Substitutions in a minibinder against a phage head-tail connector protein

The target was a phage gp6-like head-tail connector protein. Its site was a largely helical surface, with hydrophobic side chains bordered by charged residues and loops.

Target sequence: MMLEQVKKYLRIDESEDDDFLALLINAAKLDLKDSGVSEPKEKDERYDLAVMLYCALHYENRDPSLKIDKLNFAYQSLILKLKRYGDVDESSTF

Starting minibinder, 65 residues: PSKRAILFVRLMSAAAEALLAEDKSDEAIDARFDEYERWAESLGDDAFRELVREIKERTKRVAKQ

Co-folded model of the target and the binder:
């Protein structure tokens, strides 16, 4: 489980970030759902990566090297990919 | 924010750049993550090294979709 590695890494010291990360993951799932992307029944690497990008984008930080625009653009790019697969599932029969 | 959170955020910035880049070859993506591999080594942080490698490999697979 890919998100488990992130959780485990950030939980190593049982820090305050552990609770904050859980909130961000739930927020990411809601934002994706609002954008038309439901949580997949099976593991989806694009979905997991989108959740991680959301978490990174919304971490409180003052890092001047942080590339907020690129994080957001990458997140939106994955939303579009995930919606296309959903659209194919919904309207296409092979 | 914790030191680990800063490392995670910077790692995800590299993934974002890789997803947006025109050059999605394994070599280009490896190059973007080389800094993080070296950083993990200098810190002696095996958990971060594993995270860097996991994110890199997933980025390669997703970038080619």
């Amino acid at each position: 489980m890919m998100l488990e590695q992130v959780k485990k890494y950030l939980r190593i010291d049982e820090s305050e970030d552990d609770d904050f990360l859980a909130l961000l993951i739930n927020a990411a799932k809601l934002d994706l759902k609002d954008s038309g992307v439901s949580e997949p029944k099976e593991k989806d690497e694009r979905y997991d990566l989108a959740v991680m990008l959301y978490c990174a984008l919304h971490y409180e930080n003052r890092d001047p090297s942080l590339k907020i625009d690129k994080l957001n653009f990458a997140y939106q790019s994955l939303i579009l990919k995930l919606k296309r697969y959903g659209d194919v599932d919904e309207s296409s029969t092979f | 924010p914790s030191k680990r959170a800063i490392l995670f955020v910077r790692l995800m910035s590299a993934a974002a750049e890789a997803l947006l880049a025109e050059d999605k070859s394994d070599e280009a993506i490896d190059a973007r993550f080389d800094e993080y591999e070296r950083w993990a080594e200098s810190l002696g942080d095996d958990a971060f090294r594993e995270l860097v490698r996991e994110i890199k490999e997933r980025t390669k697979r997703v970038a080619k979709q």

Nothing was measured in a laboratory; every structure and outcome was a computed prediction. Each variant was made from the best design so far, called the working design, and compared with it. Below, residues with three-letter names belong to the target unless marked otherwise, while substitutions and numbered positions belong to the binder.

The first variant combined L19E, L20Q and E50Y. On binder helix 1, leucine 19 lay against Leu49, Ala74 and Leu78, and leucine 20 against Lys70, Phe73 and Ala74. Position 50, on helix 3, only grazed Gln5. The predicted hold on the target was far looser. No reliable pose emerged, probably because polar side chains suited this hydrophobic patch poorly.

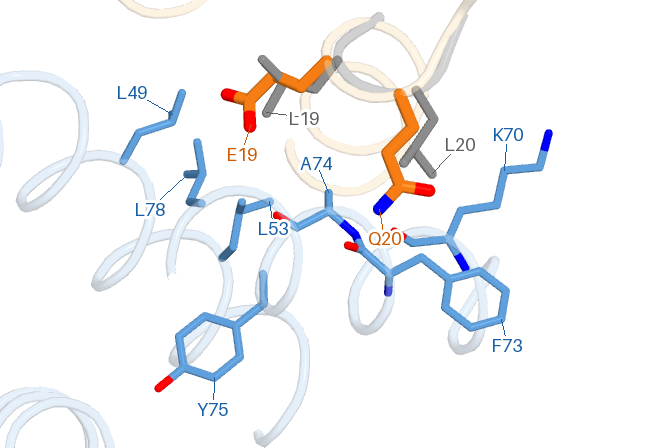
L19E and L20Q near target Leu49, Phe73 and Leu78, with old side chains gray, new ones orange and target residues blue. These views use one predicted model apiece and draw its polar contacts as dashes; the description keeps to bonds found in a majority of the models.

Next came P1K, F8V and L51A. The proline skimmed Glu60 and Asn61, the phenylalanine nestled among Val6, Met52, Cys55 and Ala56, and the leucine met Gln5 and Tyr9. The set was predicted to be highly detrimental to binding. The binder could not be placed with confidence, and shrinking two hydrophobic side chains may have left gaps.

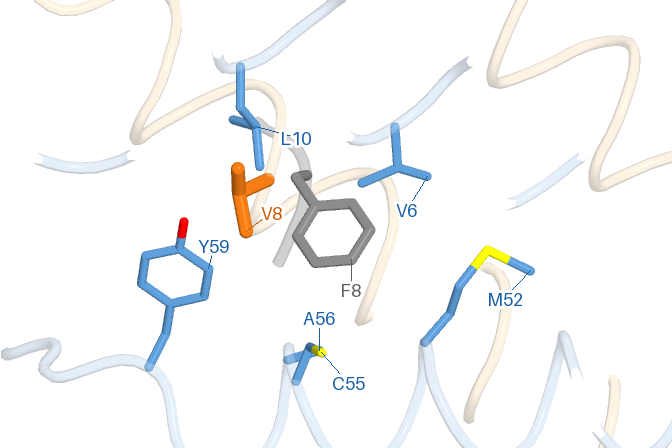
F8V among target Val6, Met52, Cys55 and Ala56.

R4A, R10K and S13A all altered helix 1. Arginine 4 bonded to Asp13 and the Tyr9 backbone, arginine 10 paired with Asp63, and the serine brushed Leu66, Lys67 and Leu71. The modelled association seemed to hold, and the working design was unchanged. Lysine preserved the Asp63 salt bridge, alanine 4 met Leu10, and the backbone at position 3 bonded to Asp13, perhaps offsetting the losses.

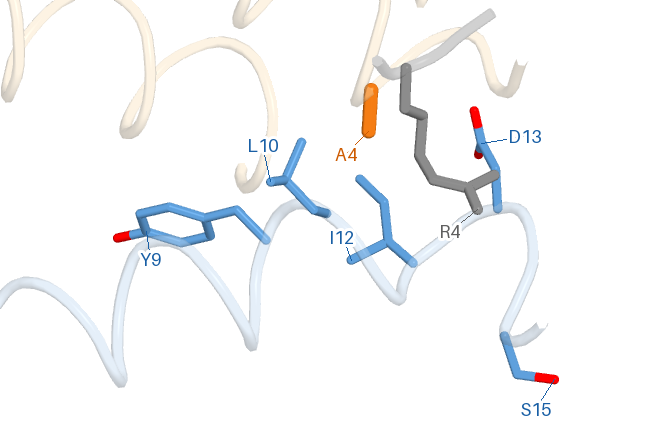
R4A beside target Tyr9, Leu10 and Asp13.

P1S, A47E and L51M replaced the terminal proline and two helix 3 residues resting on Tyr9. Predicted affinity rose, and this variant became the working design. Glutamate 47 formed a salt bridge with Arg11, methionine stayed on Tyr9, and serine grazed Leu10. Binder Phe8 also traded Val6 and Cys55 for Tyr9 and Leu10. The new charge pair plausibly helped, although no substitution was tested alone.

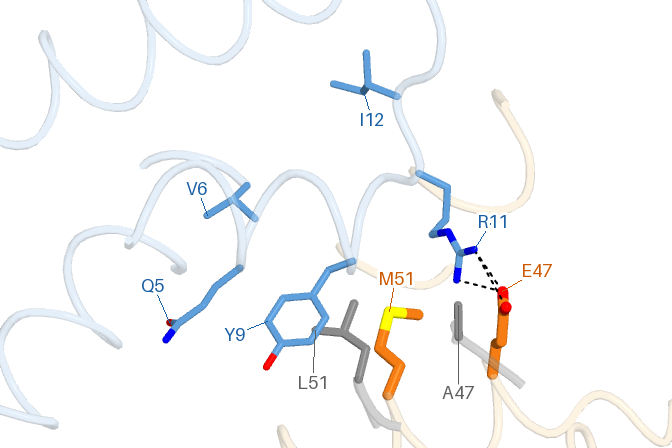
L51M and A47E near target Gln5, Tyr9 and Arg11.

R4W, R10E and E47R followed. Arginine 4 now lay against Leu10 and Arg11, while positions 10 and 47 formed salt bridges with Asp63 and Arg11, respectively. The computed verdict was a large loss, with no dependable pose. Both charge reversals likely turned attraction into repulsion, and the tryptophan's share was unclear.

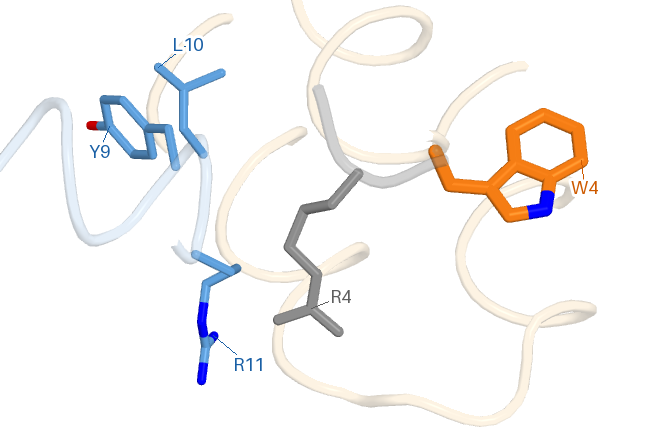
R4W beside target Tyr9, Leu10 and Arg11.

F8H, L20G and R58E changed the ring against Met52, the leucine against Phe73, and an arginine that bonded to Gln5, Tyr9 and Glu45. The binder's predicted grip became much looser. It found no convincing placement, perhaps because hydrophobic packing was lost just as an acid was brought toward Glu45.

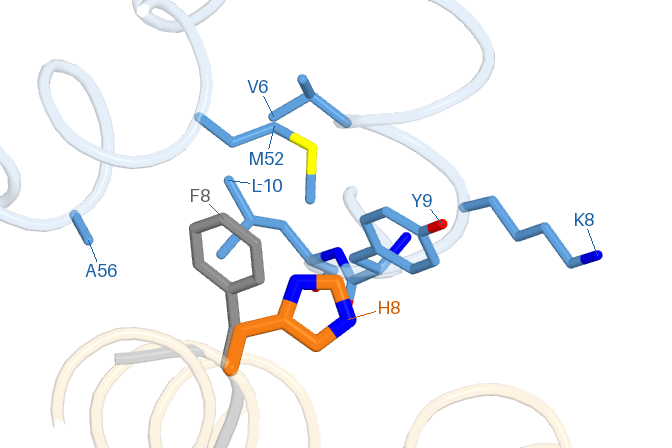
F8H among target Tyr9, Leu10, Met52 and Ala56.

E17K, E54R and R61A replaced the salt-bridge partners of Lys67, Lys8 and Glu45, respectively. Together they were predicted to harm binding severely. No trustworthy complex resulted. Facing two target lysines with positive charges, while removing another pair, probably spoiled the electrostatic match.

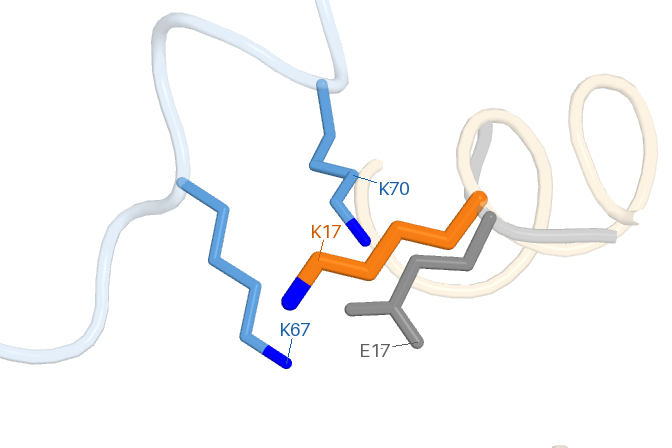
E17K near target Lys67 and Lys70.

Another variant carried I6R, V9Q and K64Q. The isoleucine scarcely reached Asn61 and Asp63, the valine sat on Ala56 and Leu66, and the lysine had no lasting target contact. The modelled association seemed to improve, and all three substitutions entered the working design. Arginine 6 formed a salt bridge with Asp63 despite nearby Arg62. Glutamine 9 kept the valine's contacts and added a hydrogen bond to the Ala56 backbone. Either new polar interaction could have contributed.

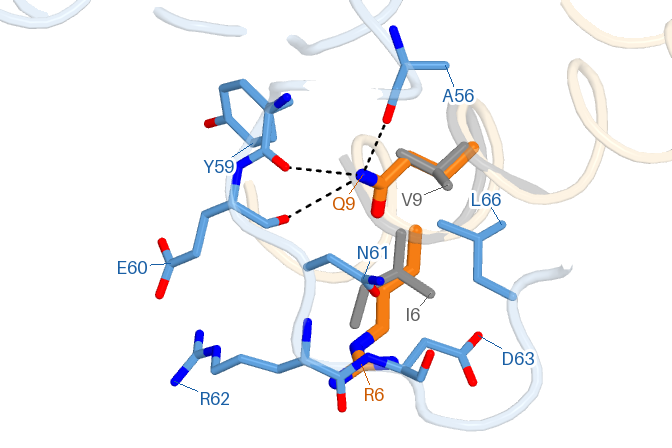
V9Q and I6R near target Ala56, Arg62, Asp63 and Leu66.

F48L, R49I and R58L changed two residues then lacking persistent target contacts, plus the arginine engaging Tyr9, Glu45 and Met52. Predicted affinity stayed about level, and the variant was not kept. Leucine 58 settled against Glu45, Leu49 and Met52. Added packing, and relief from repulsion by Lys43, may have balanced the lost polar bonds.

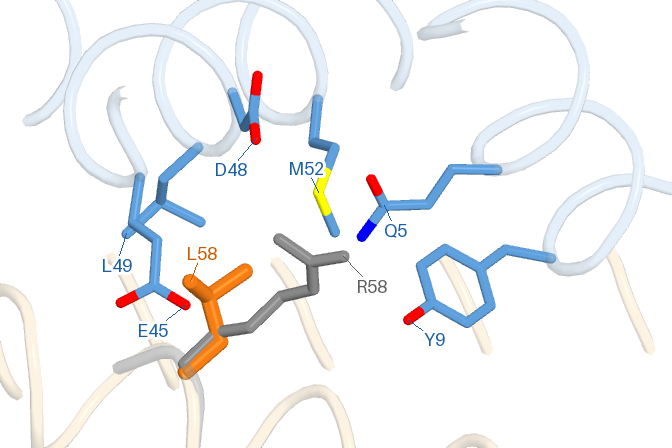
R58L beside target Glu45, Leu49 and Met52.

R4Y, M12L and E54L came next. The arginine bonded to the backbone of Lys8 and Tyr9, the methionine covered Met52, Leu53 and Ala56, and the glutamate also bonded to Lys8 and Tyr9. The prediction was a loss. Leucine 12 retained the same neighbours, but tyrosine 4 moved to Asp13 and leucine 54 only brushed Met2 and Gln5. The missing bonds around Lys8 and Tyr9 seemed the likelier cause.

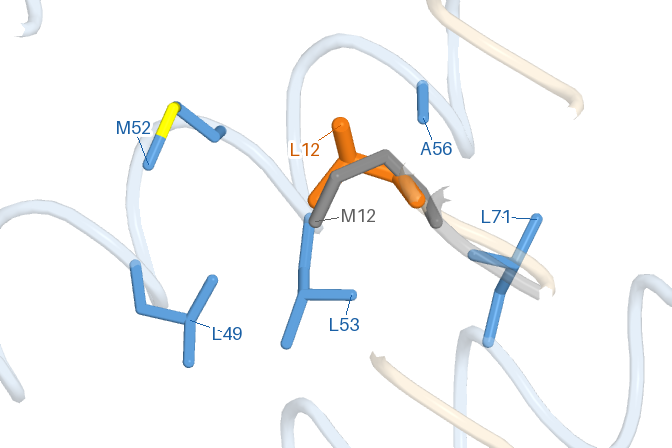
M12L among target Met52, Leu53 and Ala56.

R10S, S13A and V62A replaced an arginine bonded to Asp63 and Ser65, a serine at the edge of Leu71, and a valine against Glu45, Arg46 and Leu49. The computed hold was looser. Alanine 62 kept those neighbours and alanine 13 met Leu71, but serine 10 made no stable contact. Since S13A had appeared in a neutral variant, the lost salt bridge or thinner packing at position 62 looked more suspect.

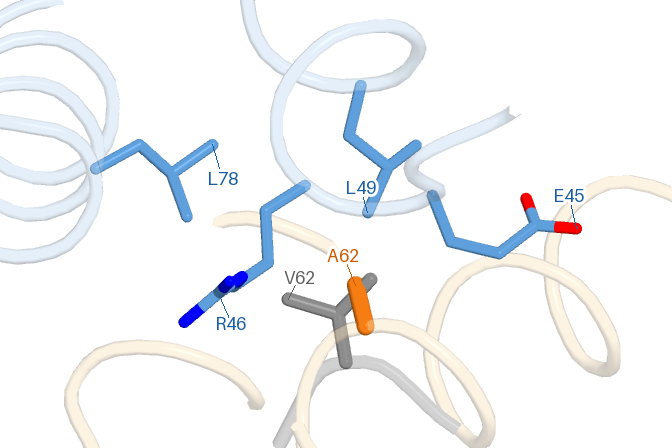
V62A near target Glu45, Arg46 and Leu49.

Q9N, M12R and E47Y altered the glutamine bonded to Ala56, the methionine on Met52 and Leu53, and the partner of Arg11. They were predicted to be strongly detrimental to binding. The pose was uncertain, but a charge in the hydrophobic centre was probably costly, and two polar links were also at risk.

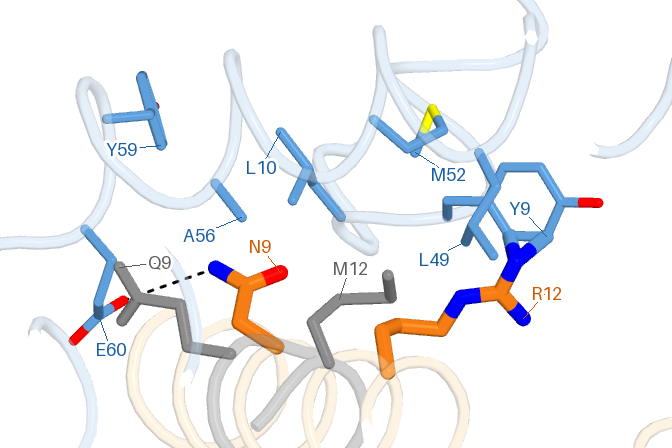
M12R and Q9N near target Leu49, Met52 and Ala56.

S1N, L19M and E47Q changed two residues bonded to Arg11, the serine through its backbone, and the leucine on Leu49 and Leu78. The modelled association seemed to deteriorate. Methionine reached Leu53 and Leu78, asparagine merely skimmed Ile12, and glutamine rested on Tyr9. Losing both bonds to Arg11 offered a plausible explanation.

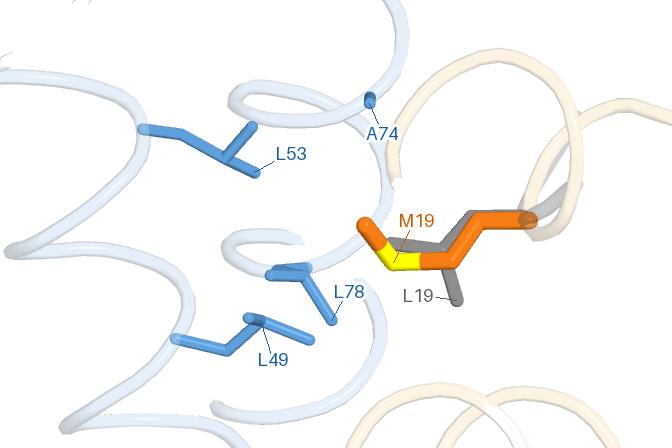
L19M among target Leu49, Leu53 and Leu78.

A5V, S13Y and L20I replaced the alanine against Tyr59, the serine near Leu66 and Leu71, and the leucine on Lys70, Phe73 and Ala74. Predicted affinity fell sharply, leaving no credible pose. Larger or differently branched side chains may have kept helix 1 from seating closely.

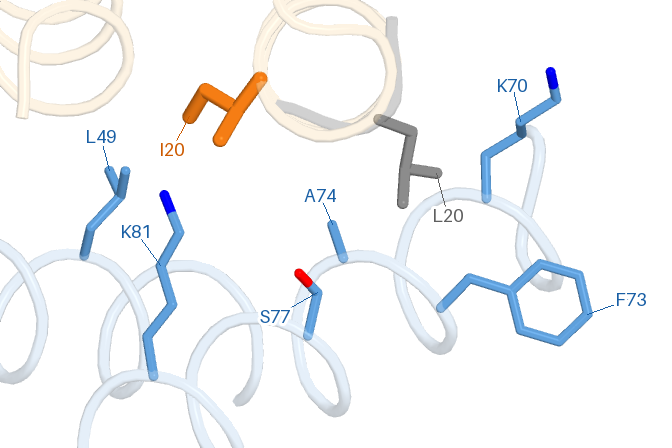
L20I beside target Lys70, Phe73 and Ala74.

E47Q, E54Q and R58F removed the helix 3 charges paired with Arg11, Lys8 and Glu45. The computed verdict was a loss. Glutamine 47 lay on Tyr9, glutamine 54 on Met2, and phenylalanine on Met2 and Glu45. Because an uncharged position 58 had been tolerated earlier, the missing acids were the more likely cause, though the ring might also have fitted poorly.

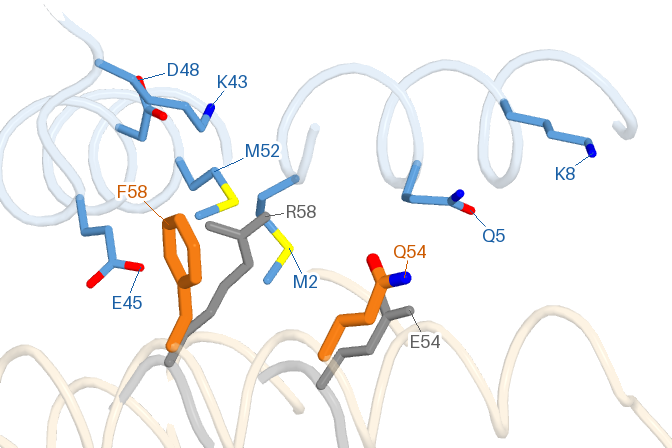
R58F and E54Q near target Met2, Lys8 and Glu45.

R4N, Q9W and S13I changed the arginine bonded to the Lys8 and Tyr9 backbone, the glutamine bonded to Ala56, and the lightly engaged serine. The predicted hold was far looser. Asparagine bonded to the Arg11 backbone, tryptophan spread across Ala56, Asn61, Asp63, Lys67 and Leu71, and isoleucine met Lys67 and Leu71. Binder Arg6 stopped packing against Asp63. The added bulk apparently failed to repay the lost hydrogen bonds and may have crowded the target loop.

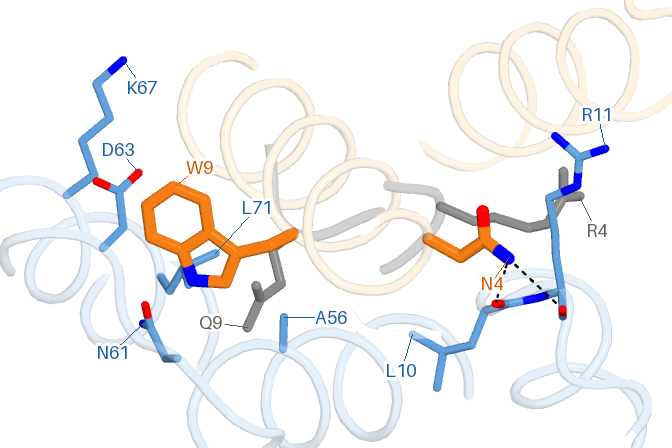
Q9W and R4N near target Arg11, Ala56, Asp63 and Leu71.

R6K, E17R and I55L replaced residues touching Asp63, Lys67 and Tyr9, respectively. The combination was expected to be very damaging to binding. No reliable contacts could be read. Two substitutions were conservative, so suspicion fell on position 17, again made positive beside Lys67 and Lys70.

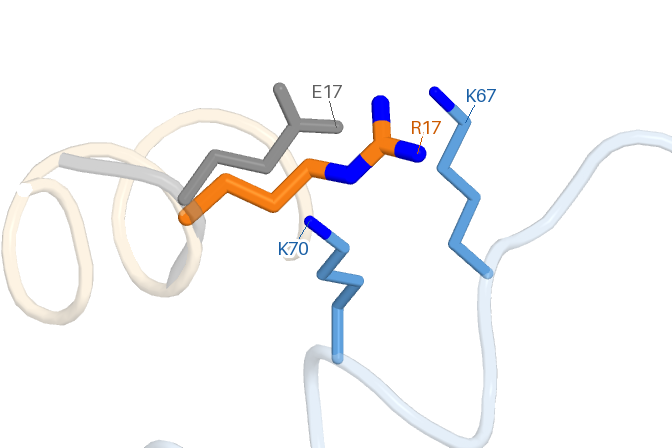
E17R beside target Lys67 and Lys70.

M12F, R58H and V62F put rings in place of the methionine on Leu53 and Ala56, the arginine paired with Glu45, and the valine on Arg46 and Leu49. Computed affinity dropped steeply. The binder had no well-defined placement, possibly because rigid phenylalanines overfilled these spaces.

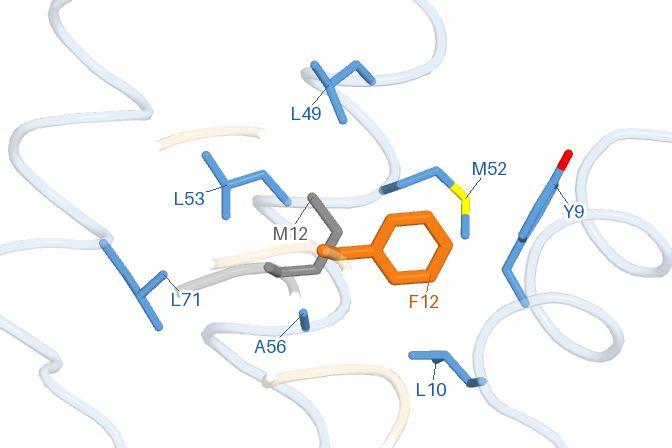
M12F among target Met52, Leu53 and Ala56.

Q9V, A16M and M51R changed the glutamine on Ala56 and Leu66, the alanine against Lys70 and Leu71, and the methionine on Tyr9. The modelled association seemed to deteriorate greatly, and no secure pose remained. Valine 9 had been accommodated in the starting design, so crowding at position 16 or charge at position 51 better explained so large a drop.

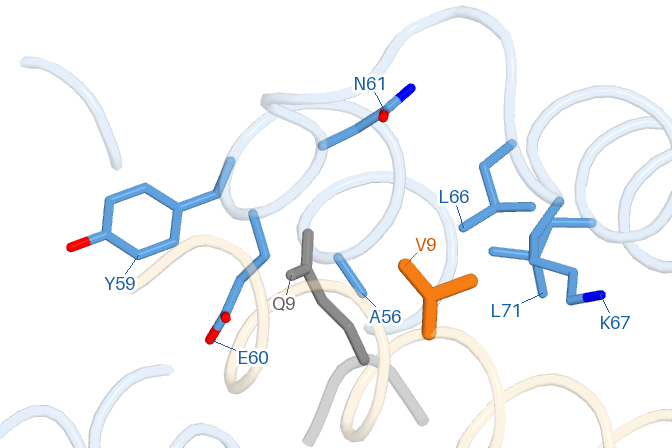
Q9V near target Ala56, Tyr59 and Leu66.

The best design overall carried P1S, I6R, V9Q, A47E, L51M and K64Q, and was predicted to bind better than the start, with a confidently modelled interface.

Final sequence: SSKRARLFQRLMSAAAEALLAEDKSDEAIDARFDEYERWAESLGDDEFREMVREIKERTKRVAQQ

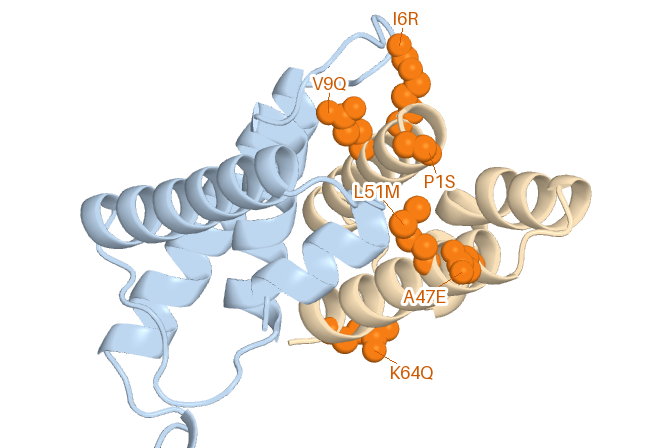
The final complex, with the target pale blue, the binder pale orange and side chains differing from the start as orange spheres.

Because substitutions came in groups, preferences at single positions remained inferences. The predictions favored a hydrophobic stripe on helix 1, with binder Phe8 and Met12 over target Met52 and Ala56, and binder Leu19 and Leu20 over target Leu49, Phe73 and Leu78. Small residues suited positions 5, 13 and 16. On helix 3, binder Met51 and Ile55 covered target Tyr9, and binder Val62 met target Leu49.

Around that stripe, the predictions favored matched polar groups: positive side chains at positions 6 and 10 for Asp63 and at 61 for Glu45, and acids at 17, 47 and 54 for Lys67, Arg11 and Lys8. Binder Arg4 and Gln9 supplied hydrogen bonds to the target backbone, while position 58 accepted arginine or leucine. They disfavored reversing the paired charges, neutralizing the acids, making the stripe smaller or more polar, and adding bulk where the helices already sat close.